Target, a DUF721 domain-containing protein from Bacteroidia: MYRDDRNRYNNTKSLQEILSDIVDSPALSRGIKESRAIQAWPIVLGPSVARITTQVKFYKGVLYVNLNSSIIRSELLMHKTKIIESLNREAGGKVVYDLVIR

Starting binder: MSVEEFIEEIIEKIKKSGNDPILEKLLVKILEIIKEFIENGNKKMAIKLAKLIIKKLEKYKNESDVLKDDYNYFKELLKFIESQ

The two are predicted to dock like this:
Amino acid sequence: MYRDDRNRYNNTKSLQEILSDIVDSPALSRGIKESRAIQAWPIVLGPSVARITTQVKFYKGVLYVNLNSSIIRSELLMHKTKIIESLNREAGGKVVYDLVIR
Amino acid sequence: MSVEEFIEEIIEKIKKSGNDPILEKLLVKILEIIKEFIENGNKKMAIKLAKLIIKKLEKYKNESDVLKDDYNYFKELLKFIESQ
Repeated sequence: MYRDDRNRYNNTKSLQEILSDIVDSPALSRGIKESRAIQAWPIVLGPSVARITTQVKFYKGVLYVNLNSSIIRSELLMHKTKIIESLNREAGGKVVYDLVIR
Repeated sequence: MSVEEFIEEIIEKIKKSGNDPILEKLLVKILEIIKEFIENGNKKMAIKLAKLIIKKLEKYKNESDVLKDDYNYFKELLKFIESQ
């Protein structure tokens, strides 16, 4: 029930607490993970696949990529597990839990 | 000069400026995160984070010359990012 020694109406949060909350925030963590995951796709798959990739999105651990070649899409799907491992190696940790190729 | 090099210069200035050690570590961490967004081509998130930090520092900037300098560093960084 205790909340008062840092209540915004009676006590202002210290700048250190405010900045620490931002650094540790789920929103910032999601932004960092998204940035790493999206960047990993063209690096891992290389320029040829990057050129046929029309969209890369990341949401809740899933990387969604759109390709404009059904043949390449089918080929990449056969290697999905290895691609995910390579993406995570490039991202510096387990960021991508699933890959959806459309 | 790249935005990444500009950020590294700000980090060195902050380390020399006499901030509280905990505050210094947090400001440096925030700048490293902004730099990572820039390196990854995520300018939008870099701007968003810089603006948020400026807003929070603005409330405290008059509490010391060191905090005022910190605030101005982030303001100049935002201007530099937006000019790119």

Every structure and binding outcome below came from computation, not measurement.

## Design 1: L23I/F37L

Binder L23 touched target L15 and Q16; binder F37 lay against target L28, G31, I32 and S35. The pair had a neutral influence on predicted binding, so the starting binder remained the incumbent. I23 added target L19, while L37 kept only I32. Binder M45 reached target L28 and G31, perhaps compensating for the missing ring.

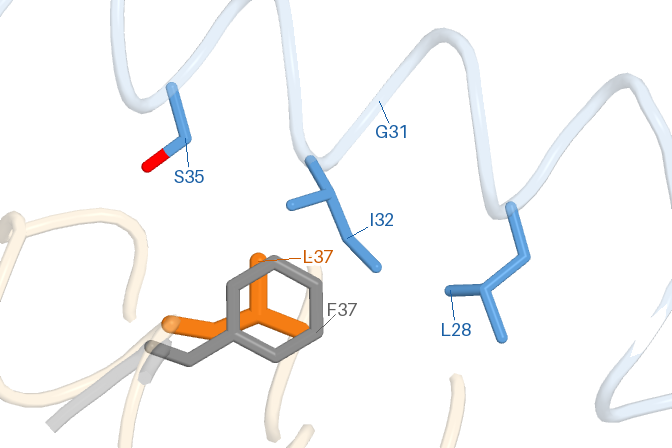
F37L beside target L28, G31, I32 and S35, with the old side chain gray, the new one orange and target residues blue. Dashes in these pictures mark polar contacts in a single prediction; the text follows the consensus of the predictions, so the two can differ.

## Design 2: E36Y/Y60V

Binder E36 formed a salt bridge with target R36, and binder Y60 covered target L15 and I18. The modelled complex became far less stable. Y36 hydrogen-bonded to target E34 instead, and V60 only grazed L15. Losing the charge pair and the aromatic cover could both have mattered.

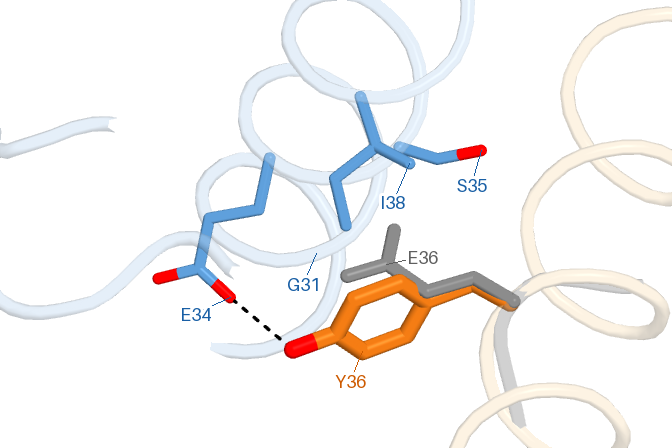
E36Y near target G31, E34, S35 and I38, with the old binder laid onto the new pose.

## Design 3: L23A/I33F/L49K/K59Q

Binder L23 met target L15 and Q16, binder I33 met target L28 and I32, and binder L49 met L28; binder K59 had no steady partner. The replacements produced a large predicted loss in binding. The binder could not be placed reliably, leaving no contacts to explain why.

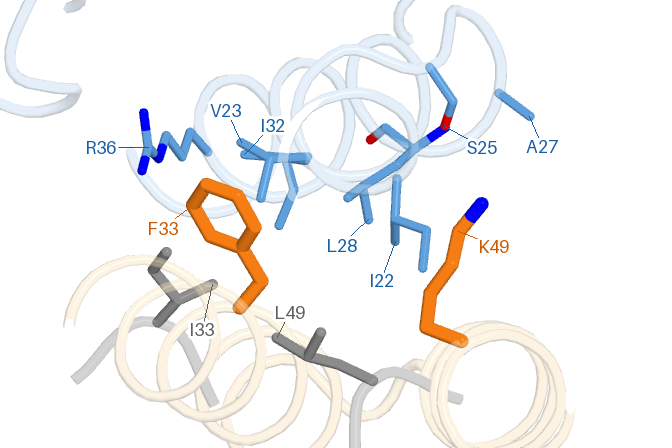
I33F and L49K near target I22, L28 and I32.

## Design 4: D20N/F37W/K56H/Y60L

Binder D20 hydrogen-bonded to target Q16, and binder F37 covered target L28 through S35. Binder K56 and Y60 shared target I18, also touching target I22 and L15, respectively. This design was predicted to bind far worse. Its pose was too uncertain to single out a cause.

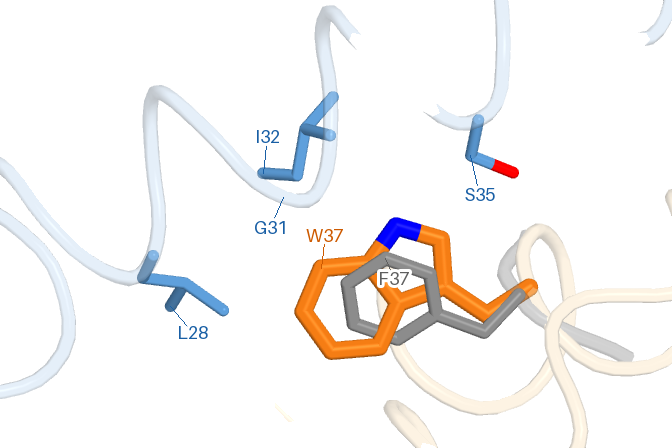
F37W near target L28, G31, I32 and S35, with the variant laid onto the earlier pose.

## Design 5: I33A/N40L

In the binder's second helix, I33 touched target L28 and I32, and N40 touched target S35 and Q39. Predicted affinity improved, and this design became the incumbent. A33 kept L28, while L40 added target R36. Leucine may suit the nonpolar stem of that arginine, though neither replacement was tested alone.

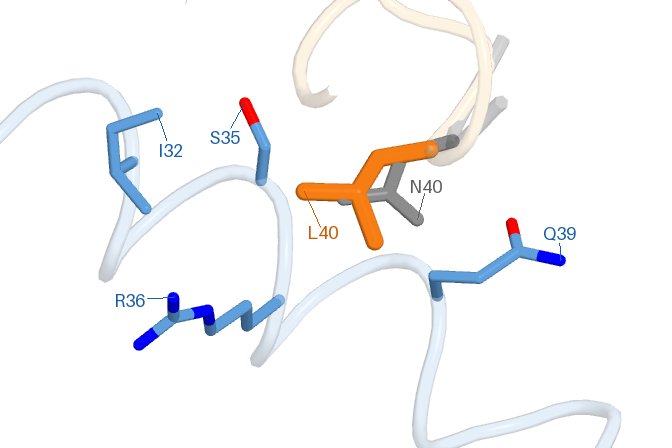
N40L beside target I32, S35, R36 and Q39.

## Design 6: L23H/L57Y

Binder L23 and L57 both touched target L15, with L23 also meeting target Q16. Predicted affinity stood level with the incumbent's, and neither replacement was kept. Both new rings contacted target L15 and L19, suggesting this patch had room for aromatic side chains.

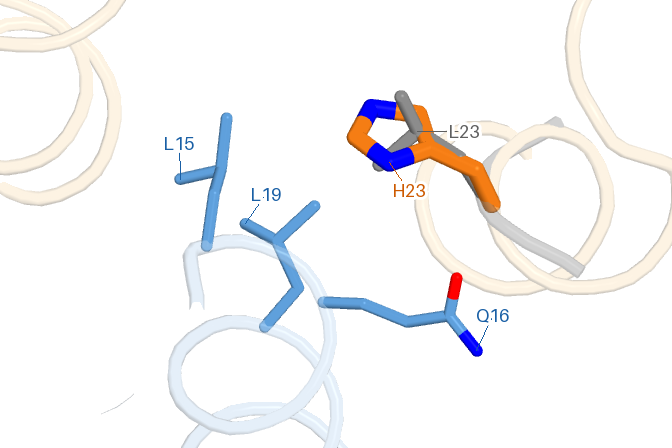
L23H beside target L15, Q16 and L19.

## Design 7: F37L/L49Y/Y60F/L67N

Binder F37 touched target L28, G31 and I32. Binder Y60 covered target L15 and I18 and hydrogen-bonded to the target K13 backbone. Binder L49 grazed target I22 and L28, and binder L67 grazed L15. Together the replacements favored predicted binding, giving a new incumbent.

Y49 rested against target I22 and L28, and F60 spanned target N11, S14, L15 and I18. L37 kept only I32, binder M45 again reached L28 and G31, and N67 had no steady partner. Fuller coverage of the target's nonpolar surface plausibly helped, but the credit belonged to the set.

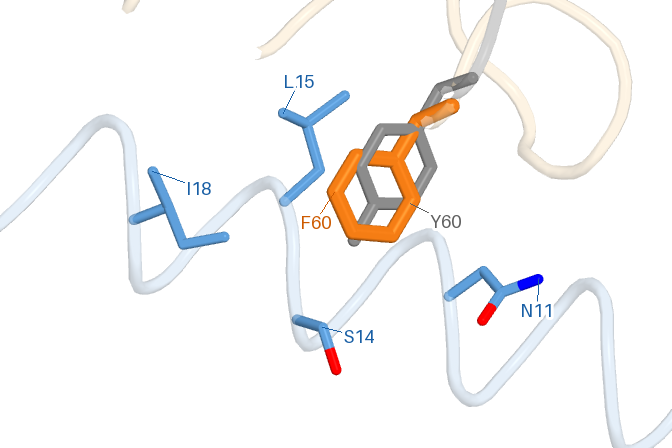
Y60F near target N11, S14, L15 and I18, with the old binder laid onto the new pose.

## Design 8: K29M/L57P

Binder K29 lay against target V23, and binder L57 against target L15. The modelled complex was less stable. M29 kept V23, but P57 lost L15, and binder I53 left target I22. Proline, lacking a backbone amide hydrogen, may have distorted the binder's third helix.

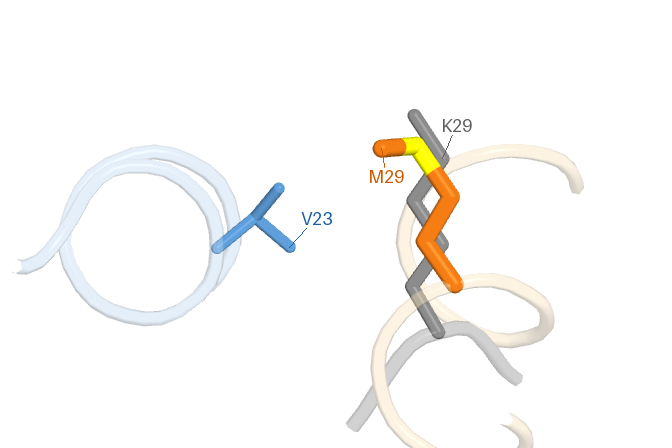
K29M beside target V23.

## Design 9: L40H/E63K

Binder L40 touched target S35, R36 and Q39, with a backbone hydrogen bond to Q39; binder E63 made one to target N11. The pair produced a large predicted loss in binding. H40 kept its neighbors, but both hydrogen bonds disappeared. Polar histidine may have fitted poorly, or lysine may have been repelled by the target's arginine-rich N-terminal region.

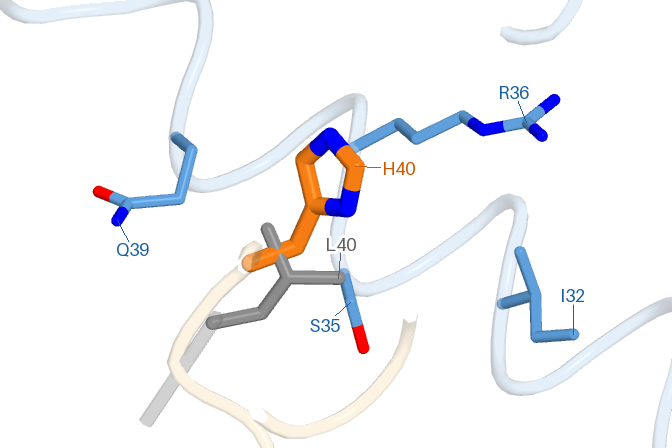
L40H beside target I32, S35, R36 and Q39.

## Design 10: K56W/S64K

Binder K56 touched target I18. In a binder loop, S64 met target N11 and T12 and made a backbone hydrogen bond to target R8. This design was predicted to bind about equally well and was not adopted. W56 kept I18, while K64 lost its contacts, suggesting they were dispensable or offset by tryptophan.

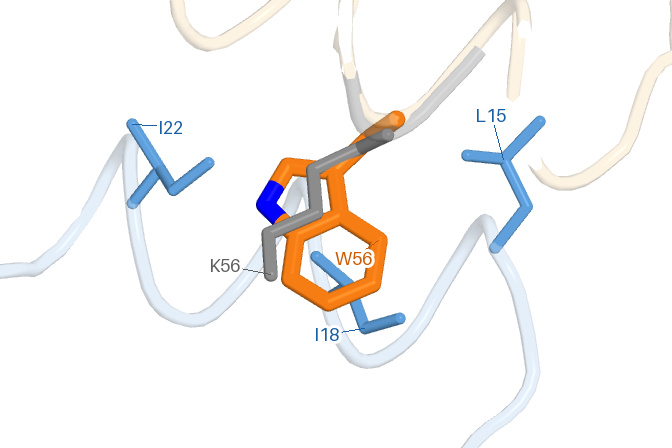
K56W beside target L15, I18 and I22.

## Design 11: L23I/E63D

Binder L23 touched target T12, L15 and Q16, and binder E63 had its backbone bond to target N11. Predicted affinity was essentially unaltered, so the incumbent stayed. I23 traded T12 for target L19, D63 lost N11, and binder D20 released target Q16. Neither hydrogen bond seemed essential.

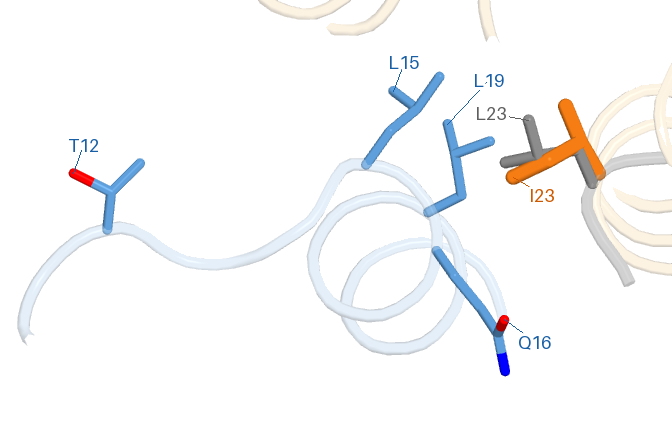
L23I beside target T12, L15, Q16 and L19.

## Design 12: L37I/L40M

Binder L37 touched target I32, and binder L40 touched target S35, R36 and Q39. Predicted affinity stood far below the incumbent's. I37 kept I32, and M40 lost its packing against Q39 but retained the backbone bond. Such small contact changes hardly explained the drop; side-chain shape may have mattered.

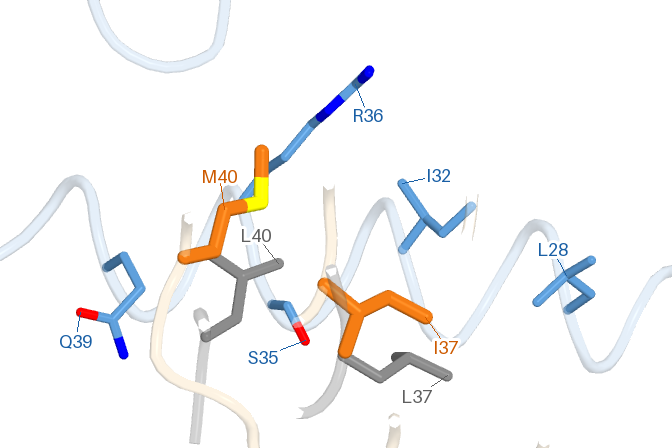
L40M and L37I near target L28, I32, S35, R36 and Q39.

## Design 13: I22K/L26A/K29P/F60R

Binder I22 touched target Q16, binder L26 touched target Q16, L19 and S20, and binder K29 touched target V23. Binder F60 spanned target N11, S14, L15 and I18. The replacements disfavored predicted binding. K22 and P29 kept their partners, but A26 retained only L19 and R60 only L15. Thinner packing and a proline within a helix were both plausible costs.

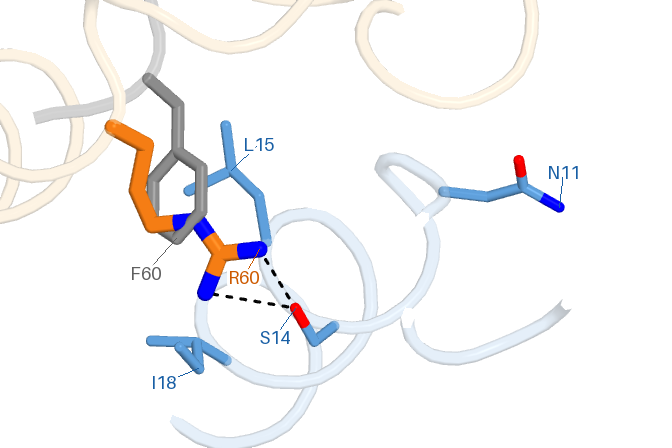
F60R beside target N11, S14, L15 and I18.

## Design 14: A33F/E36D

Binder A33 touched target L28; binder E36 touched target I32 and paired with target R36. The modelled complex was far less stable. F33 added target G31 and I32, while D36 hydrogen-bonded to target Q39 and lost the salt bridge. Aspartate may have been too short, or the new ring may have shifted the helix.

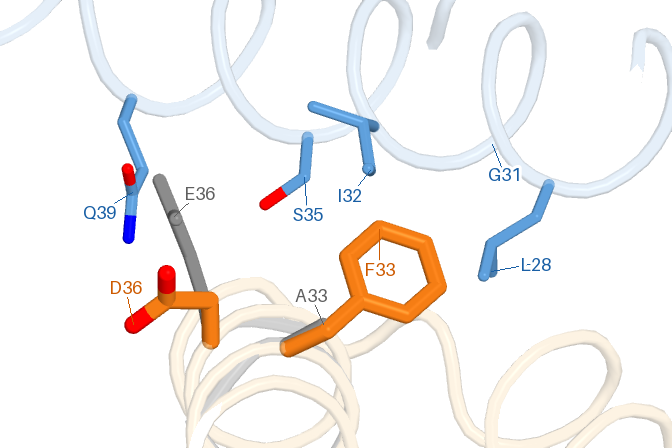
A33F and E36D near target L28, G31, I32 and Q39, with the old binder laid onto the new pose.

## Design 15: Y49E/L57E

Binder Y49 covered target I22 and L28, and binder L57 met target L15. The pair produced a predicted loss in binding. E49 kept only L28, and E57 scarcely reached L15. Carboxylates probably suited these nonpolar patches poorly, since burying them sheds water without supplying an opposite charge.

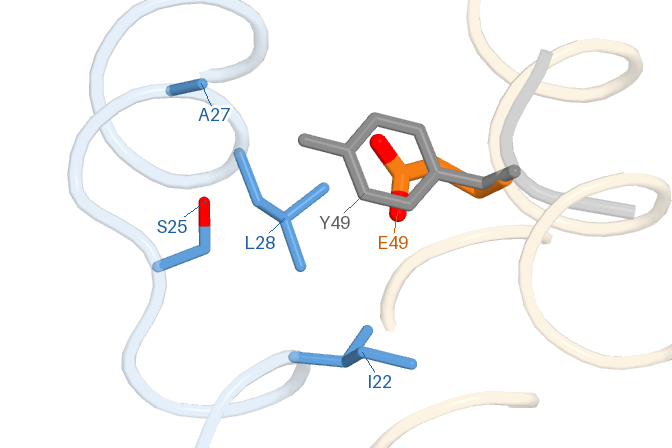
Y49E beside target I22, S25, A27 and L28.

## Design 16: A33E/E36N

Binder A33 rested on target L28, and binder E36 met target I32 and R36. This design was predicted to bind far worse. E33 placed a charge against L28, while neutral N36 only brushed I32 and R36. As with tyrosine and aspartate at binder position 36, the salt bridge vanished, a likely shared cost.

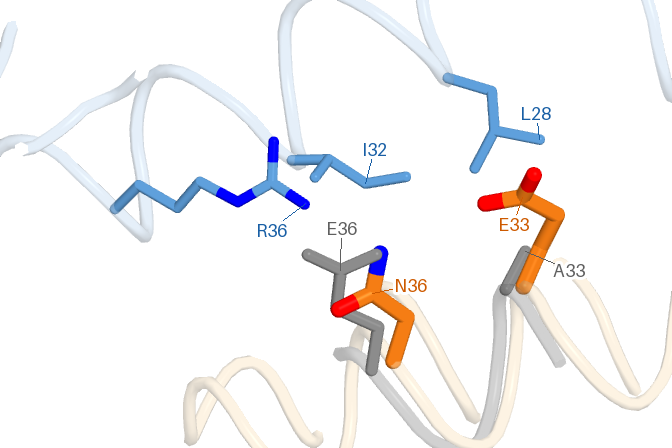
E36N and A33E near target L28, I32 and R36.

## Design 17: K29Q/L40Q

Binder K29 touched target V23, and binder L40 touched target S35, R36 and Q39. Predicted affinity was severely compromised. Q29 kept V23, but Q40 retained only S35 and the backbone bond to Q39, and binder M45 left target L28. Glutamine probably could not reproduce leucine's nonpolar fit.

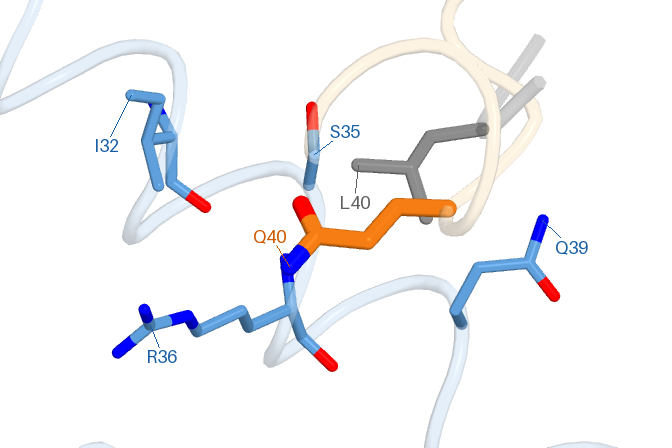
L40Q beside target I32, S35, R36 and Q39.

## Design 18: K15E/L37F/Y49L/S83A

Binder L37 touched target I32, and binder Y49 covered target I22 and L28; binder K15 and S83 had no steady partners. Predicted affinity fell below the incumbent's. E15 and A83 stayed off the interface. F37 regained target L28 and G31 as binder M45 lost them, L49 only grazed its partners, and binder L40 lost its backbone bond to target Q39. This suggested that L37 and Y49 had contributed to the earlier gain.

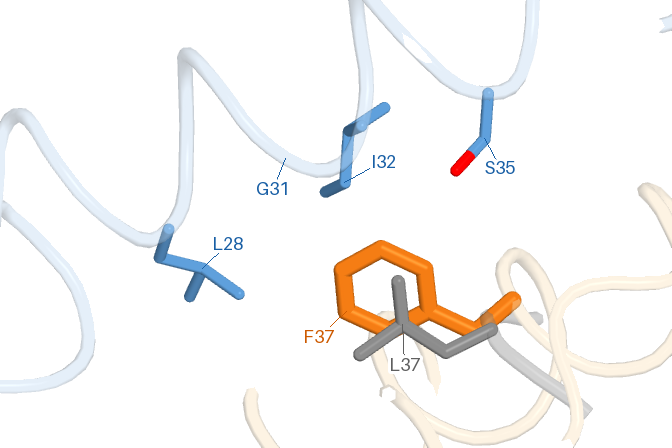
L37F beside target L28, G31, I32 and S35.

## Design 19: D20H/L37Q

Binder D20 hydrogen-bonded to target Q16, and binder L37 touched target I32. The pair strongly disfavored predicted binding. No dependable pose emerged, so the cause remained unresolved.

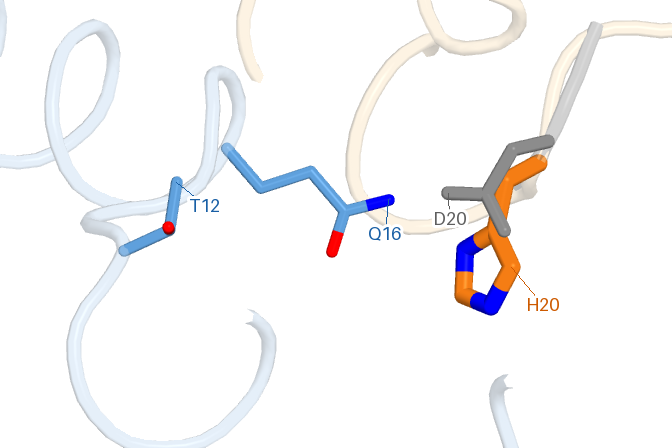
D20H near target T12 and Q16.

## Final design

Design 7 was the overall best, carrying I33A/F37L/N40L/L49Y/Y60F/L67N. It was predicted to bind far better than the starting binder, with a confidently modelled interface.

Final binder: MSVEEFIEEIIEKIKKSGNDPILEKLLVKILEAIKELIELGNKKMAIKYAKLIIKKLEKFKNESDVNKDDYNYFKELLKFIESQ

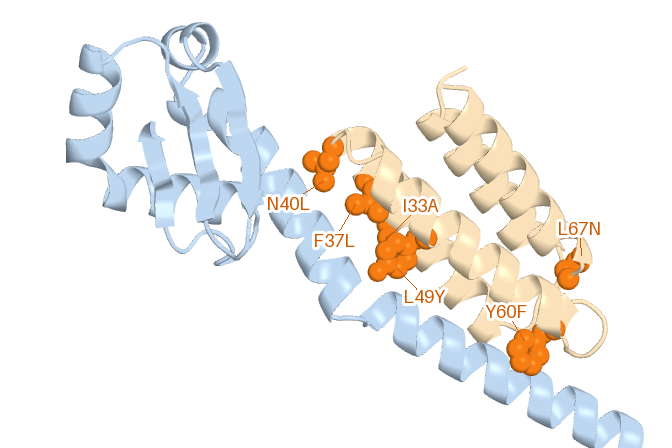
The final complex, with the target pale blue, the binder pale orange and side chains that differ from the start as orange spheres.

## What the target wanted

The predictions favored nonpolar coverage of the target's helical face by the binder's second and third helices. Binder L23, L26, L27, I30 and L57 covered target L15, L19 and V23, while binder M45, Y49, L52 and I53 covered target I22 and L28. Aromatic rings were favored at binder positions 49 and 60, the latter over target L15 and I18.

Near target L28, I32, R36 and Q39, the preferred binder combination was a small A33, leucines at 37 and 40, and glutamate at 36 for the salt bridge. Every design replacing E36 or L40 was predicted to bind far worse, although each carried another replacement too.

Binder positions 23, 56 and 57 tolerated some other bulky side chains, and the loop contacts at 63 and 64 appeared expendable. The predictions argued against prolines in the contacting helices, charges at binder positions 33, 49, 57 and 60, and smaller side chains at 60.